The target is a DUF995 domain-containing protein from Gammaproteobacteria, and the sequence used here may be only one domain of it. The binder is an antibody Fv, made of a heavy-chain and a light-chain variable domain. The structures and binding outcomes described below are all computed by a structure prediction model; none is measured.

Target sequence: MFQEGQMNSTSRLYRDLFTTICTFLVITCTPLNALAKDLTGDEVAALISGNTVEAIHVSRGYKITTYYAPDGSYIQLSKGKRQQGKWHIDDNGCLCKQRGGKGGECRLIVEDGAIWKAYKIPRNMMKQRKHKRDFIKITQGNPNKL

Starting binder, heavy then light chain: VH: QVQLKQSDAELVKPGASVKISCKASGYNFTESILHWVKQKPEQGLDWIGYILALNDNTKYNEKFKDKVTLTADKSSSTASMHLNSLTSEDSAVYFCKRWEGDIEYWGQGTTLTVSS VL: DILMTQSHKFMSTSVGDRVSITCKASQDIENELAWYQQKPGRSPKVLIYSASTRHTGVPDRFTGSGSGTDFTLTISNVQSEDLTDYFCQQYYDALPTFGVGTKLELK

Predicted starting complex, target first:
Amino acid sequence: MFQEGQMNSTSRLYRDLFTTICTFLVITCTPLNALAKDLTGDEVAALISGNTVEAIHVSRGYKITTYYAPDGSYIQLSKGKRQQGKWHIDDNGCLCKQRGGKGGECRLIVEDGAIWKAYKIPRNMMKQRKHKRDFIKITQGNPNKL
Amino acid sequence: QVQLKQSDAELVKPGASVKISCKASGYNFTESILHWVKQKPEQGLDWIGYILALNDNTKYNEKFKDKVTLTADKSSSTASMHLNSLTSEDSAVYFCKRWEGDIEYWGQGTTLTVSS
Amino acid sequence: DILMTQSHKFMSTSVGDRVSITCKASQDIENELAWYQQKPGRSPKVLIYSASTRHTGVPDRFTGSGSGTDFTLTISNVQSEDLTDYFCQQYYDALPTFGVGTKLELK
């Protein structure tokens, strides 16, 4: 039995719609893509508070699973180790995490298609933001009882 | 156990295209990022890019964006790297790699030789 | 791109010795530095990440230190199987870059 490398129905629909638009509007054939959107602090809180986020460290590839409790605590499983600490949203709307009272890391959360991306903002504001995480799955509650 | 099995060595002519595959076993292919690395003798390692199999999201090193296309086939748990318009500069060993749990896994490497 | 510089392409040592391999980043990368080992004909193997954290299964004789721009991999009690290539890698960027490597040779 040979393997078929076919697109799913949703992907085919996008391809068909995209092709039709281009054919009909030859001069202004611009695909309609979901634009990346920087989340506000309230949007970040709504996204993660009381939820479990599965993320991937994009440059190393390991999975990070974090439950963000509404009281501002978190429990995280990463690389086989459990860690806990406090989270908050800073004045710039970034998600900050502090592990055991140590200095924290703050990240800008960007909605981009079906996932969210987390970026570090370098101290030198002239440099580009650094893509650190992909949030690939958000589940209501703490189903893994972290 | 987690395994990344890459396709066999390739000998190809300049101007051709080739597909190098990396088949994953023993873990959740969809919710992982697979990285690709190029290694030429004496030139060290170059990070090519990655693909998130869940949604086919890719990120490419600018150096390779016009040379390489990364794809993933969820049904076979296979990631592929397509190289086009091959030249002798593309001759190298190509690796795939990923994390699972607390371990970083690498494929065995695929040697590509572009020869007239 | 962040340039990773390993000042010595070759270093000579003896079994049982202590050797230190250095790596310098062209900018502050905090602790987002990994060390790789690669034996001839084999895939790279991560030894250290986060500048000083040993990957699972890596012997205690391998230690990493440093932060910011200056990093060191130290091998105590060098074994014959350690006489191979070592690469540093920054992952401060989403797509990493590597040093050109240091080959550890028998003196």

Residues are numbered sequentially along each chain, not by an antibody scheme. The site on the target combines strands and loops and is strongly basic: Arg60, Lys63, Lys79, Lys117, Lys120, Lys130 and Lys132 all lie within it. Between these charges sit small greasy patches formed by Ile56, Val58, Ile115 and Ile136, and a few acids, notably Glu54, Asp112 and Asp134. In the starting model the heavy chain covers the isoleucines and Val58, while the light chain reaches Ser59, Arg60 and the stretch from Lys130 to Lys132.

## Heavy Ile33 to Phe, heavy Leu52 to Asp, light Tyr49 to Phe

This triple mutation is predicted to be highly unfavorable for binding, and the starting design remains the best design so far. Heavy Ile33, in CDR-H1, packs against target Ile56 and Val58. Heavy Leu52, in CDR-H2, lies lightly against Ile56, Asp134 and Ile136, and light Tyr49, a framework residue, packs on Lys79. With all three replaced, the model no longer places the binder with confidence. One plausible contributor is Asp52, which puts a negative charge beside isoleucines and near the target's own Asp134, but the three changes cannot be separated.

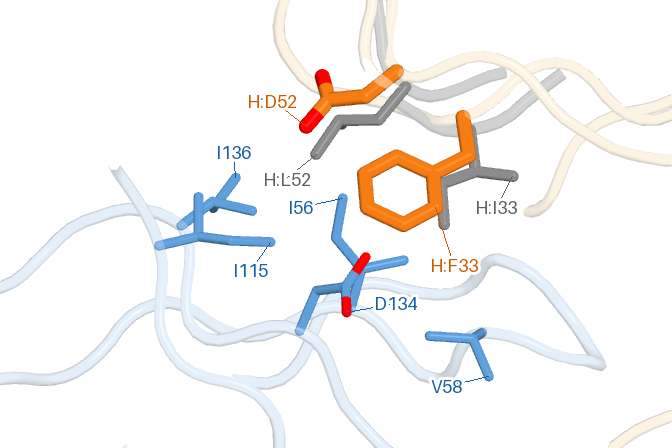
Heavy Ile33 to Phe and Leu52 to Asp, laid onto the earlier design's pose, with the old side chains in gray, the new ones in orange and target residues Ile56, Val58, Ile115, Asp134 and Ile136 in blue. Here and below, any dashes link polar atoms that lie close in one sampled model; the text follows the consensus of the predictions, so the two can differ.

## Heavy Ser32 to Asn, light Asp93 to Tyr, light Pro96 to Gln

Modeling suggests that, upon these three mutations, the binder loses a great deal of affinity for the target, so the best design so far is unchanged. Heavy Ser32 (CDR-H1) grazes Ile56, and light Pro96 (CDR-L3) grazes Ser59. Light Asp93, also in CDR-L3, does more, forming a salt bridge with target Lys130. No reliable arrangement of the variant emerges. Tyrosine cannot replace the lost negative charge opposite Lys130, which may be part of the reason.

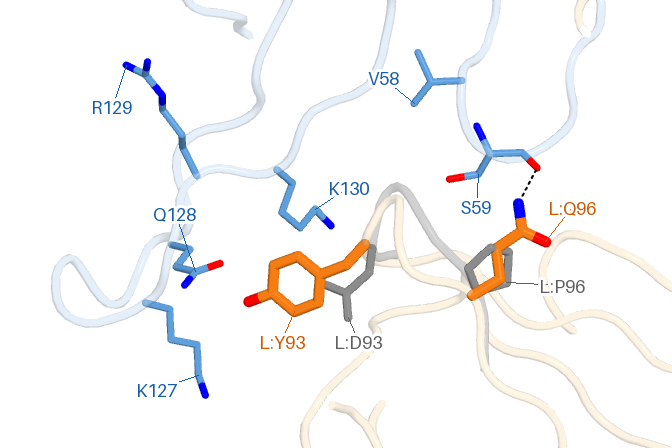
Light Asp93 to Tyr and Pro96 to Gln, near target residues Val58, Ser59, Lys127, Gln128, Arg129 and Lys130.

## Heavy Ala53 to Leu, light Glu30 to Asp, light Tyr91 to Asp

Once these three mutations are introduced, the predicted interaction between binder and target strengthens, and the variant becomes the best design so far. In CDR-L3, Tyr91 packs on target His57 and Arg60, and its backbone hydrogen-bonds to Ser59. Asp91 keeps the backbone bond and the packing on Arg60, gives up His57, and adds a salt bridge with Arg60. In CDR-L1, Asp30 retains the salt bridge with Lys120 but no longer crowds the target's Glu105. Heavy Leu53, in CDR-H2, makes no steady contact. The new charge pairing at Arg60 probably helps, though the gain belongs to the trio.

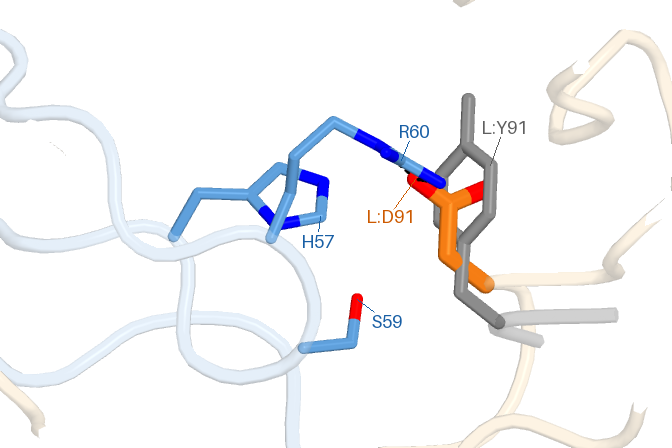
Light Tyr91 to Asp, beside target residues His57, Ser59 and Arg60.

## Heavy Ser32 to Gly, heavy Thr58 to Asp, light Pro96 to Gln

The variant carrying these three mutations is predicted to be a stronger binder than the best design so far, and takes its place. Light Gln96 now hydrogen-bonds to the backbone of target Ser59, which proline only grazed. Heavy Gly32 touches Ile56 as lightly as serine did, and heavy Asp58, in CDR-H2, comes just within reach of Lys117. Elsewhere, heavy Tyr50 gains a hydrogen bond to Asp134 and packing on His131, while heavy Trp99 and Asp102 leave Lys79. A polar side chain facing Ser59 is a reasonable partial explanation, but no single change can be credited.

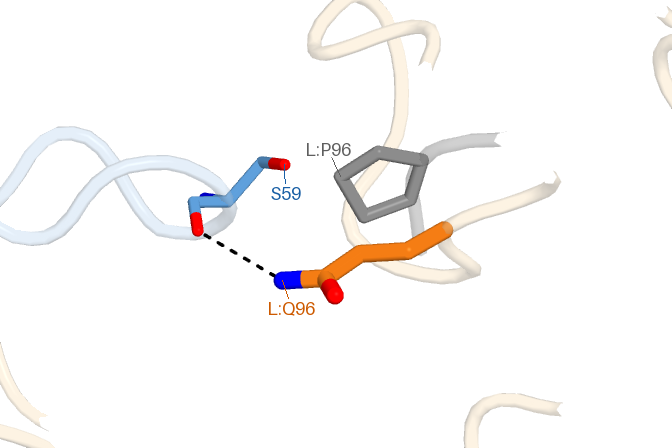
Light Pro96 to Gln, facing target residue Ser59.

## Heavy Asn57 to Lys, light Tyr49 to Gly, light Tyr92 to Phe

It would seem from the modeling that these three mutations leave affinity for the target much lower, and the best design so far stands. Heavy Asn57 (CDR-H2) is well occupied: its side chain hydrogen-bonds to the backbone of target Asp112 and to Lys117, and packs on Ile115. Light Tyr49 packs on Lys79, and light Tyr92 (CDR-L3) on Lys130 and Lys132. The variant yields no trustworthy pose. Glycine at position 49 has no side chain to cover Lys79, a likely cost, though its share of the loss is unknown.

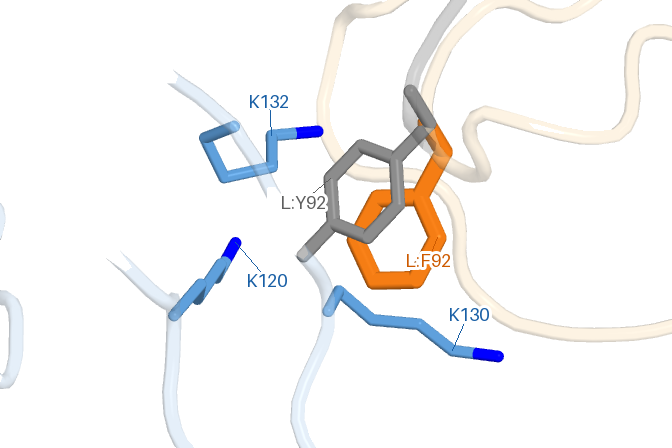
Light Tyr92 to Phe, among target residues Lys120, Lys130 and Lys132.

## Heavy Asn55 to Phe, heavy Gly101 to Asp

This pair of mutations is predicted to be favorable for binding, and the variant becomes the best design so far. Heavy Asn55, in CDR-H2, packs on target Ile115; Phe55 covers both Ile115 and Ile136. Heavy Asp101, in CDR-H3, makes no steady contact, like the glycine before it. Light Gln89 gives up its hydrogen bond to Arg60, while heavy Lys97 no longer sits close to that same positive residue. A large aromatic side chain suits two neighboring isoleucines better than a polar amide does, so Phe55 is the likelier source of the gain, although it was not tested alone.

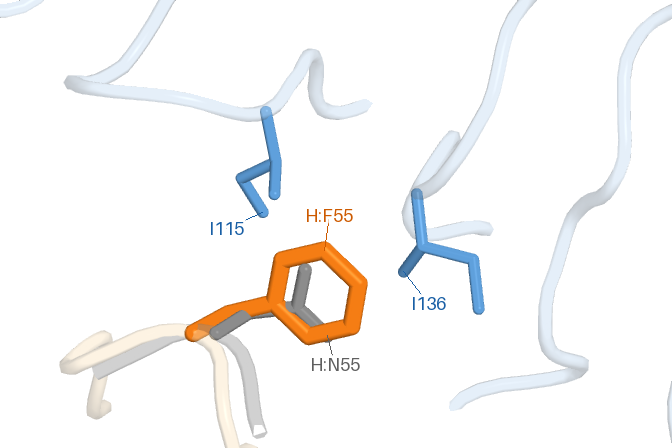
Heavy Asn55 to Phe, against target residues Ile115 and Ile136.

## Heavy Glu31 to Asp, light Asp91 to Thr

Modeling suggests that, upon this double mutation, the binder loses affinity for the target, and the best design so far is kept. Heavy Glu31 (CDR-H1) hydrogen-bonds to Lys63 through its backbone and lies near the target's Glu54; Asp31 instead forms a salt bridge with Lys63. Light Thr91 still packs on Ser59 and Arg60 and still bonds to Ser59, now through its backbone, but it loses the salt bridge with Arg60. Light Glu32 also lets go of Lys132. Less charge pairing with the basic surface may outweigh the new contact at Lys63.

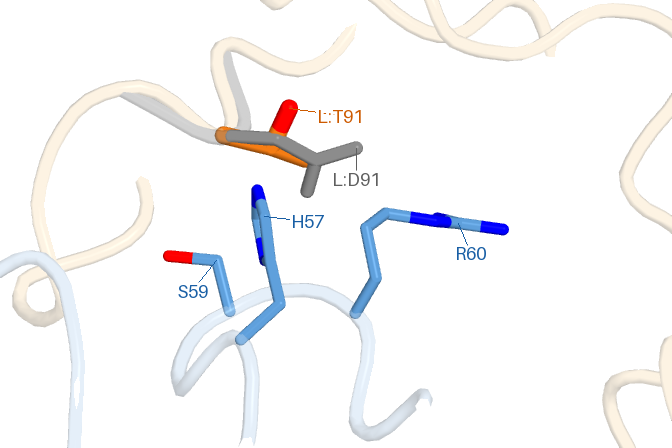
Light Asp91 to Thr, beside target residues His57, Ser59 and Arg60.

## Heavy Gly32 to Ser, light Asp91 to Leu, light Gln96 to Leu

Once these three mutations are introduced, the predicted interaction weakens severely, and the best design so far does not change. Heavy Ser32 touches Ile56 no more than glycine does. Light Leu91 packs on Ser59 and Arg60 without the salt bridge, and light Leu96 packs on Ser59 where Gln96 makes hydrogen bonds. The whole pose shifts, and heavy Leu52 comes away from Ile136. Two greasy side chains probably serve poorly beside a serine and an arginine.

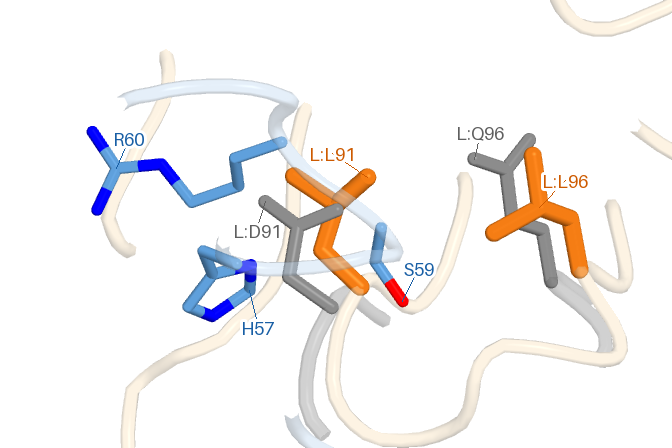
Light Asp91 to Leu and Gln96 to Leu, near target residues His57, Ser59 and Arg60.

## Heavy Glu31 to Asp, light Asp91 to Leu

The variant with this pair of mutations is predicted to be a far weaker binder than the best design so far, which is retained. As before, heavy Asp31 forms a salt bridge with Lys63, and light Leu91 loses the one with Arg60. Heavy Asp102 now pairs with Arg60 and Lys79, but the pose moves and heavy Ile33 leaves Ile56. With the same Asp31, threonine at light position 91 costs less than leucine, which suggests that a polar residue is better tolerated there.

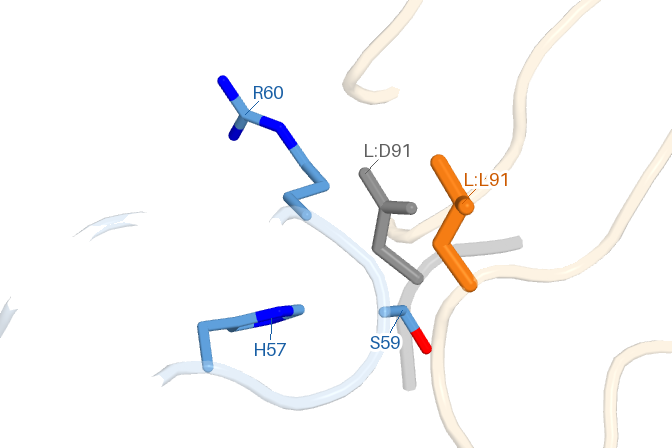
Light Asp91 to Leu without a change at Gln96, beside target residues His57, Ser59 and Arg60.

## Heavy Gly32 to Phe, light Glu32 to Phe

It would seem from the modeling that this double mutation leaves affinity for the target far lower, so the best design so far holds. Heavy Gly32 barely meets Ile56. Light Glu32, in CDR-L1, hydrogen-bonds to target His57 and forms a salt bridge with Lys132. With both replaced by phenylalanine, the model finds no dependable pose. The light-chain change removes a negative charge from a basic region, a probable cost, but the bulk added at heavy position 32 may matter too.

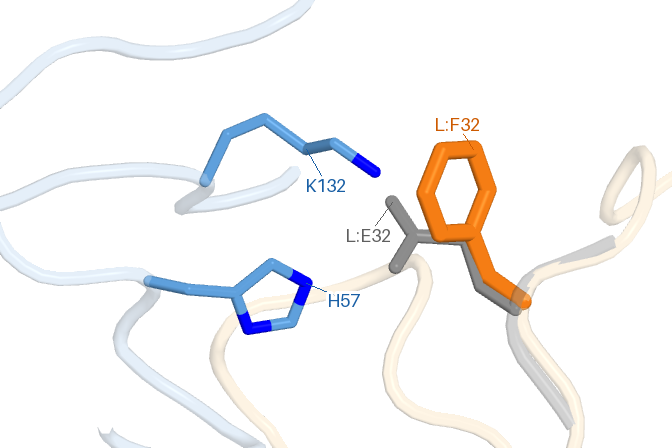
Light Glu32 to Phe, laid onto the earlier design's pose near target residues His57 and Lys132.

## Heavy Gly32 to Tyr, light Tyr92 to Lys, light Asp93 to Lys

These three mutations are predicted to be strongly unfavorable for binding, and the best design so far remains in place. In CDR-L3, Tyr92 packs on Lys130 and its backbone hydrogen-bonds to Lys132; Asp93 packs on Lys130 and its side chain bonds to the backbone of His131. The variant gives no convincing complex. Two new lysines facing a lysine-rich strand should repel it, though heavy Tyr32 could also contribute.

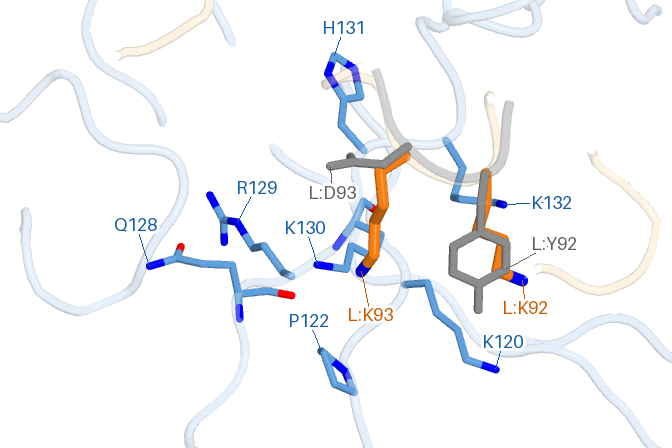
Light Tyr92 to Lys and Asp93 to Lys, laid onto the earlier design's pose among target residues Lys120, Pro122, Gln128, Arg129, Lys130, His131 and Lys132.

## Heavy Asn57 to Asp, light Gln90 to Leu, light Asp91 to Asn

Modeling suggests that, upon these three mutations, the binder loses much of its affinity for the target; the best design so far is kept. Heavy Asp57 gains a salt bridge with Lys117 but loses the bond to the backbone of Asp112 and the packing on Ile115, and it sits near the target's Asp134. Light Leu90 only skims Ser59, as glutamine does. Light Asn91 keeps a backbone bond to Ser59 but loses all contact with Arg60. Asparagine is uncharged, so losing that salt bridge is a plausible part of the fall.

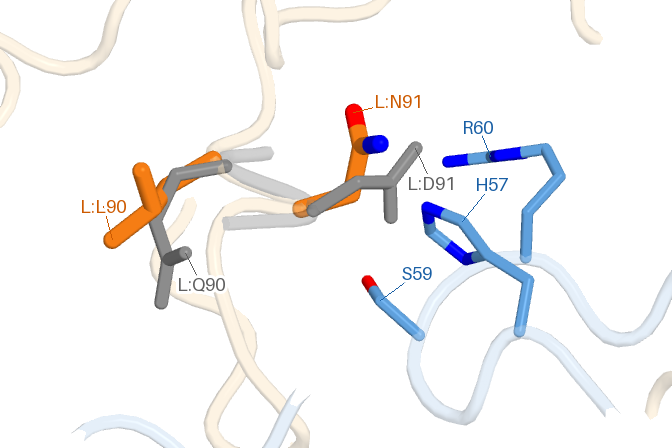
Light Asp91 to Asn and Gln90 to Leu, near target residues His57, Ser59 and Arg60.

## Heavy Ile33 to Leu, heavy Leu52 to Phe, light Ala94 to Ser

Once these three mutations are introduced, the predicted interaction between binder and target weakens, and the best design so far stays. Heavy Leu33 packs on Ile56 and Val58 just as isoleucine does. Heavy Phe52 exchanges Ile115 for Ile56 while holding Ile136. Light Ser94, in CDR-L3, keeps alanine's contacts and adds a hydrogen bond to His131. The pose nevertheless shifts, and heavy His35 loses its bond to the backbone of Ser59. The local contacts do not clearly explain the result.

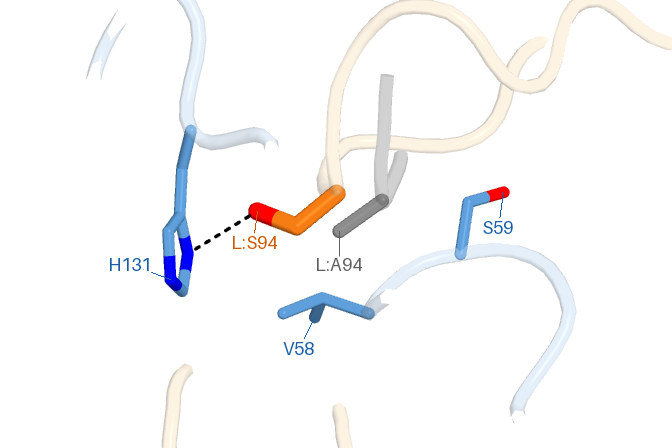
Light Ala94 to Ser, beside target residues Val58, Ser59 and His131.

## Heavy Glu31 to Asp, heavy Ile33 to Leu, heavy Asn57 to Lys

The variant with these three mutations is predicted to be a weaker binder than the best design so far, which is not replaced. Asp31 again pairs with Lys63, and Leu33 again matches isoleucine's contacts. Lys57 forms a salt bridge with Asp112 and packs on Ile115, but it loses asparagine's hydrogen bond to Lys117. A positive side chain is a doubtful neighbor for that lysine, which may offset the new pairing.

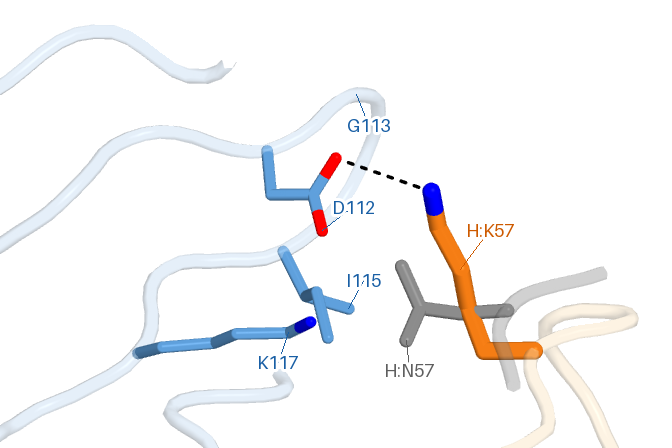
Heavy Asn57 to Lys, near target residues Asp112, Gly113, Ile115 and Lys117.

## The best design and what the target wants

The best design overall is the variant that introduced heavy Phe55 and Asp101, which also carries the mutations kept before it. It is predicted to bind far more strongly than the starting design, with a confidently modeled interface.

Final binder, heavy then light chain: VH: QVQLKQSDAELVKPGASVKISCKASGYNFTEGILHWVKQKPEQGLDWIGYILLLFDNDKYNEKFKDKVTLTADKSSSTASMHLNSLTSEDSAVYFCKRWEDDIEYWGQGTTLTVSS VL: DILMTQSHKFMSTSVGDRVSITCKASQDIDNELAWYQQKPGRSPKVLIYSASTRHTGVPDRFTGSGSGTDFTLTISNVQSEDLTDYFCQQDYDALQTFGVGTKLELK

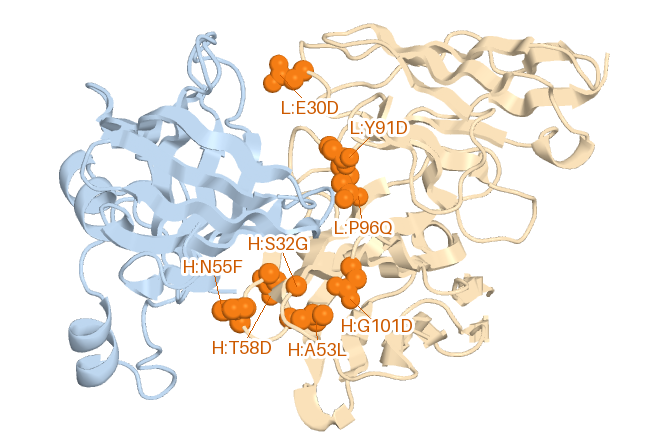
The whole final complex, with the target in pale blue, the binder in pale orange and the side chains that differ from the start as orange spheres.

The predictions favor a binder that answers this basic surface with acids and fills its greasy patches with hydrophobic side chains. On the light chain, Asp91 pairs with Arg60, and every replacement tried there (Thr, Leu or Asn) comes in a weaker variant, always with other changes. Light Glu32 and Asp93 face Lys132 and the Lys130 to His131 stretch; variants that replace either with aromatic residues, or Asp93 with lysine, lose their confident pose. Gln96 suits Ser59 through hydrogen bonds, and leucine there appears only in a weaker variant.

On the heavy chain, Phe55 and Leu52 cover Ile115 and Ile136, while Ile33 covers Ile56 and Val58. These positions call for hydrophobic side chains, but size is not everything: Phe33, Leu33 and Phe52 all occur in losing combinations. Asn57 is best left neutral and polar, since both lysine and aspartate there accompany losses. Heavy position 32 is safest small, as the variants with phenylalanine or tyrosine fail.

What to avoid, on this evidence, is added positive charge beside the lysines, greasy residues beside Ser59 and Arg60, and acids among the isoleucines. Because every variant combines mutations, these remain preferences of the model, not proven rules.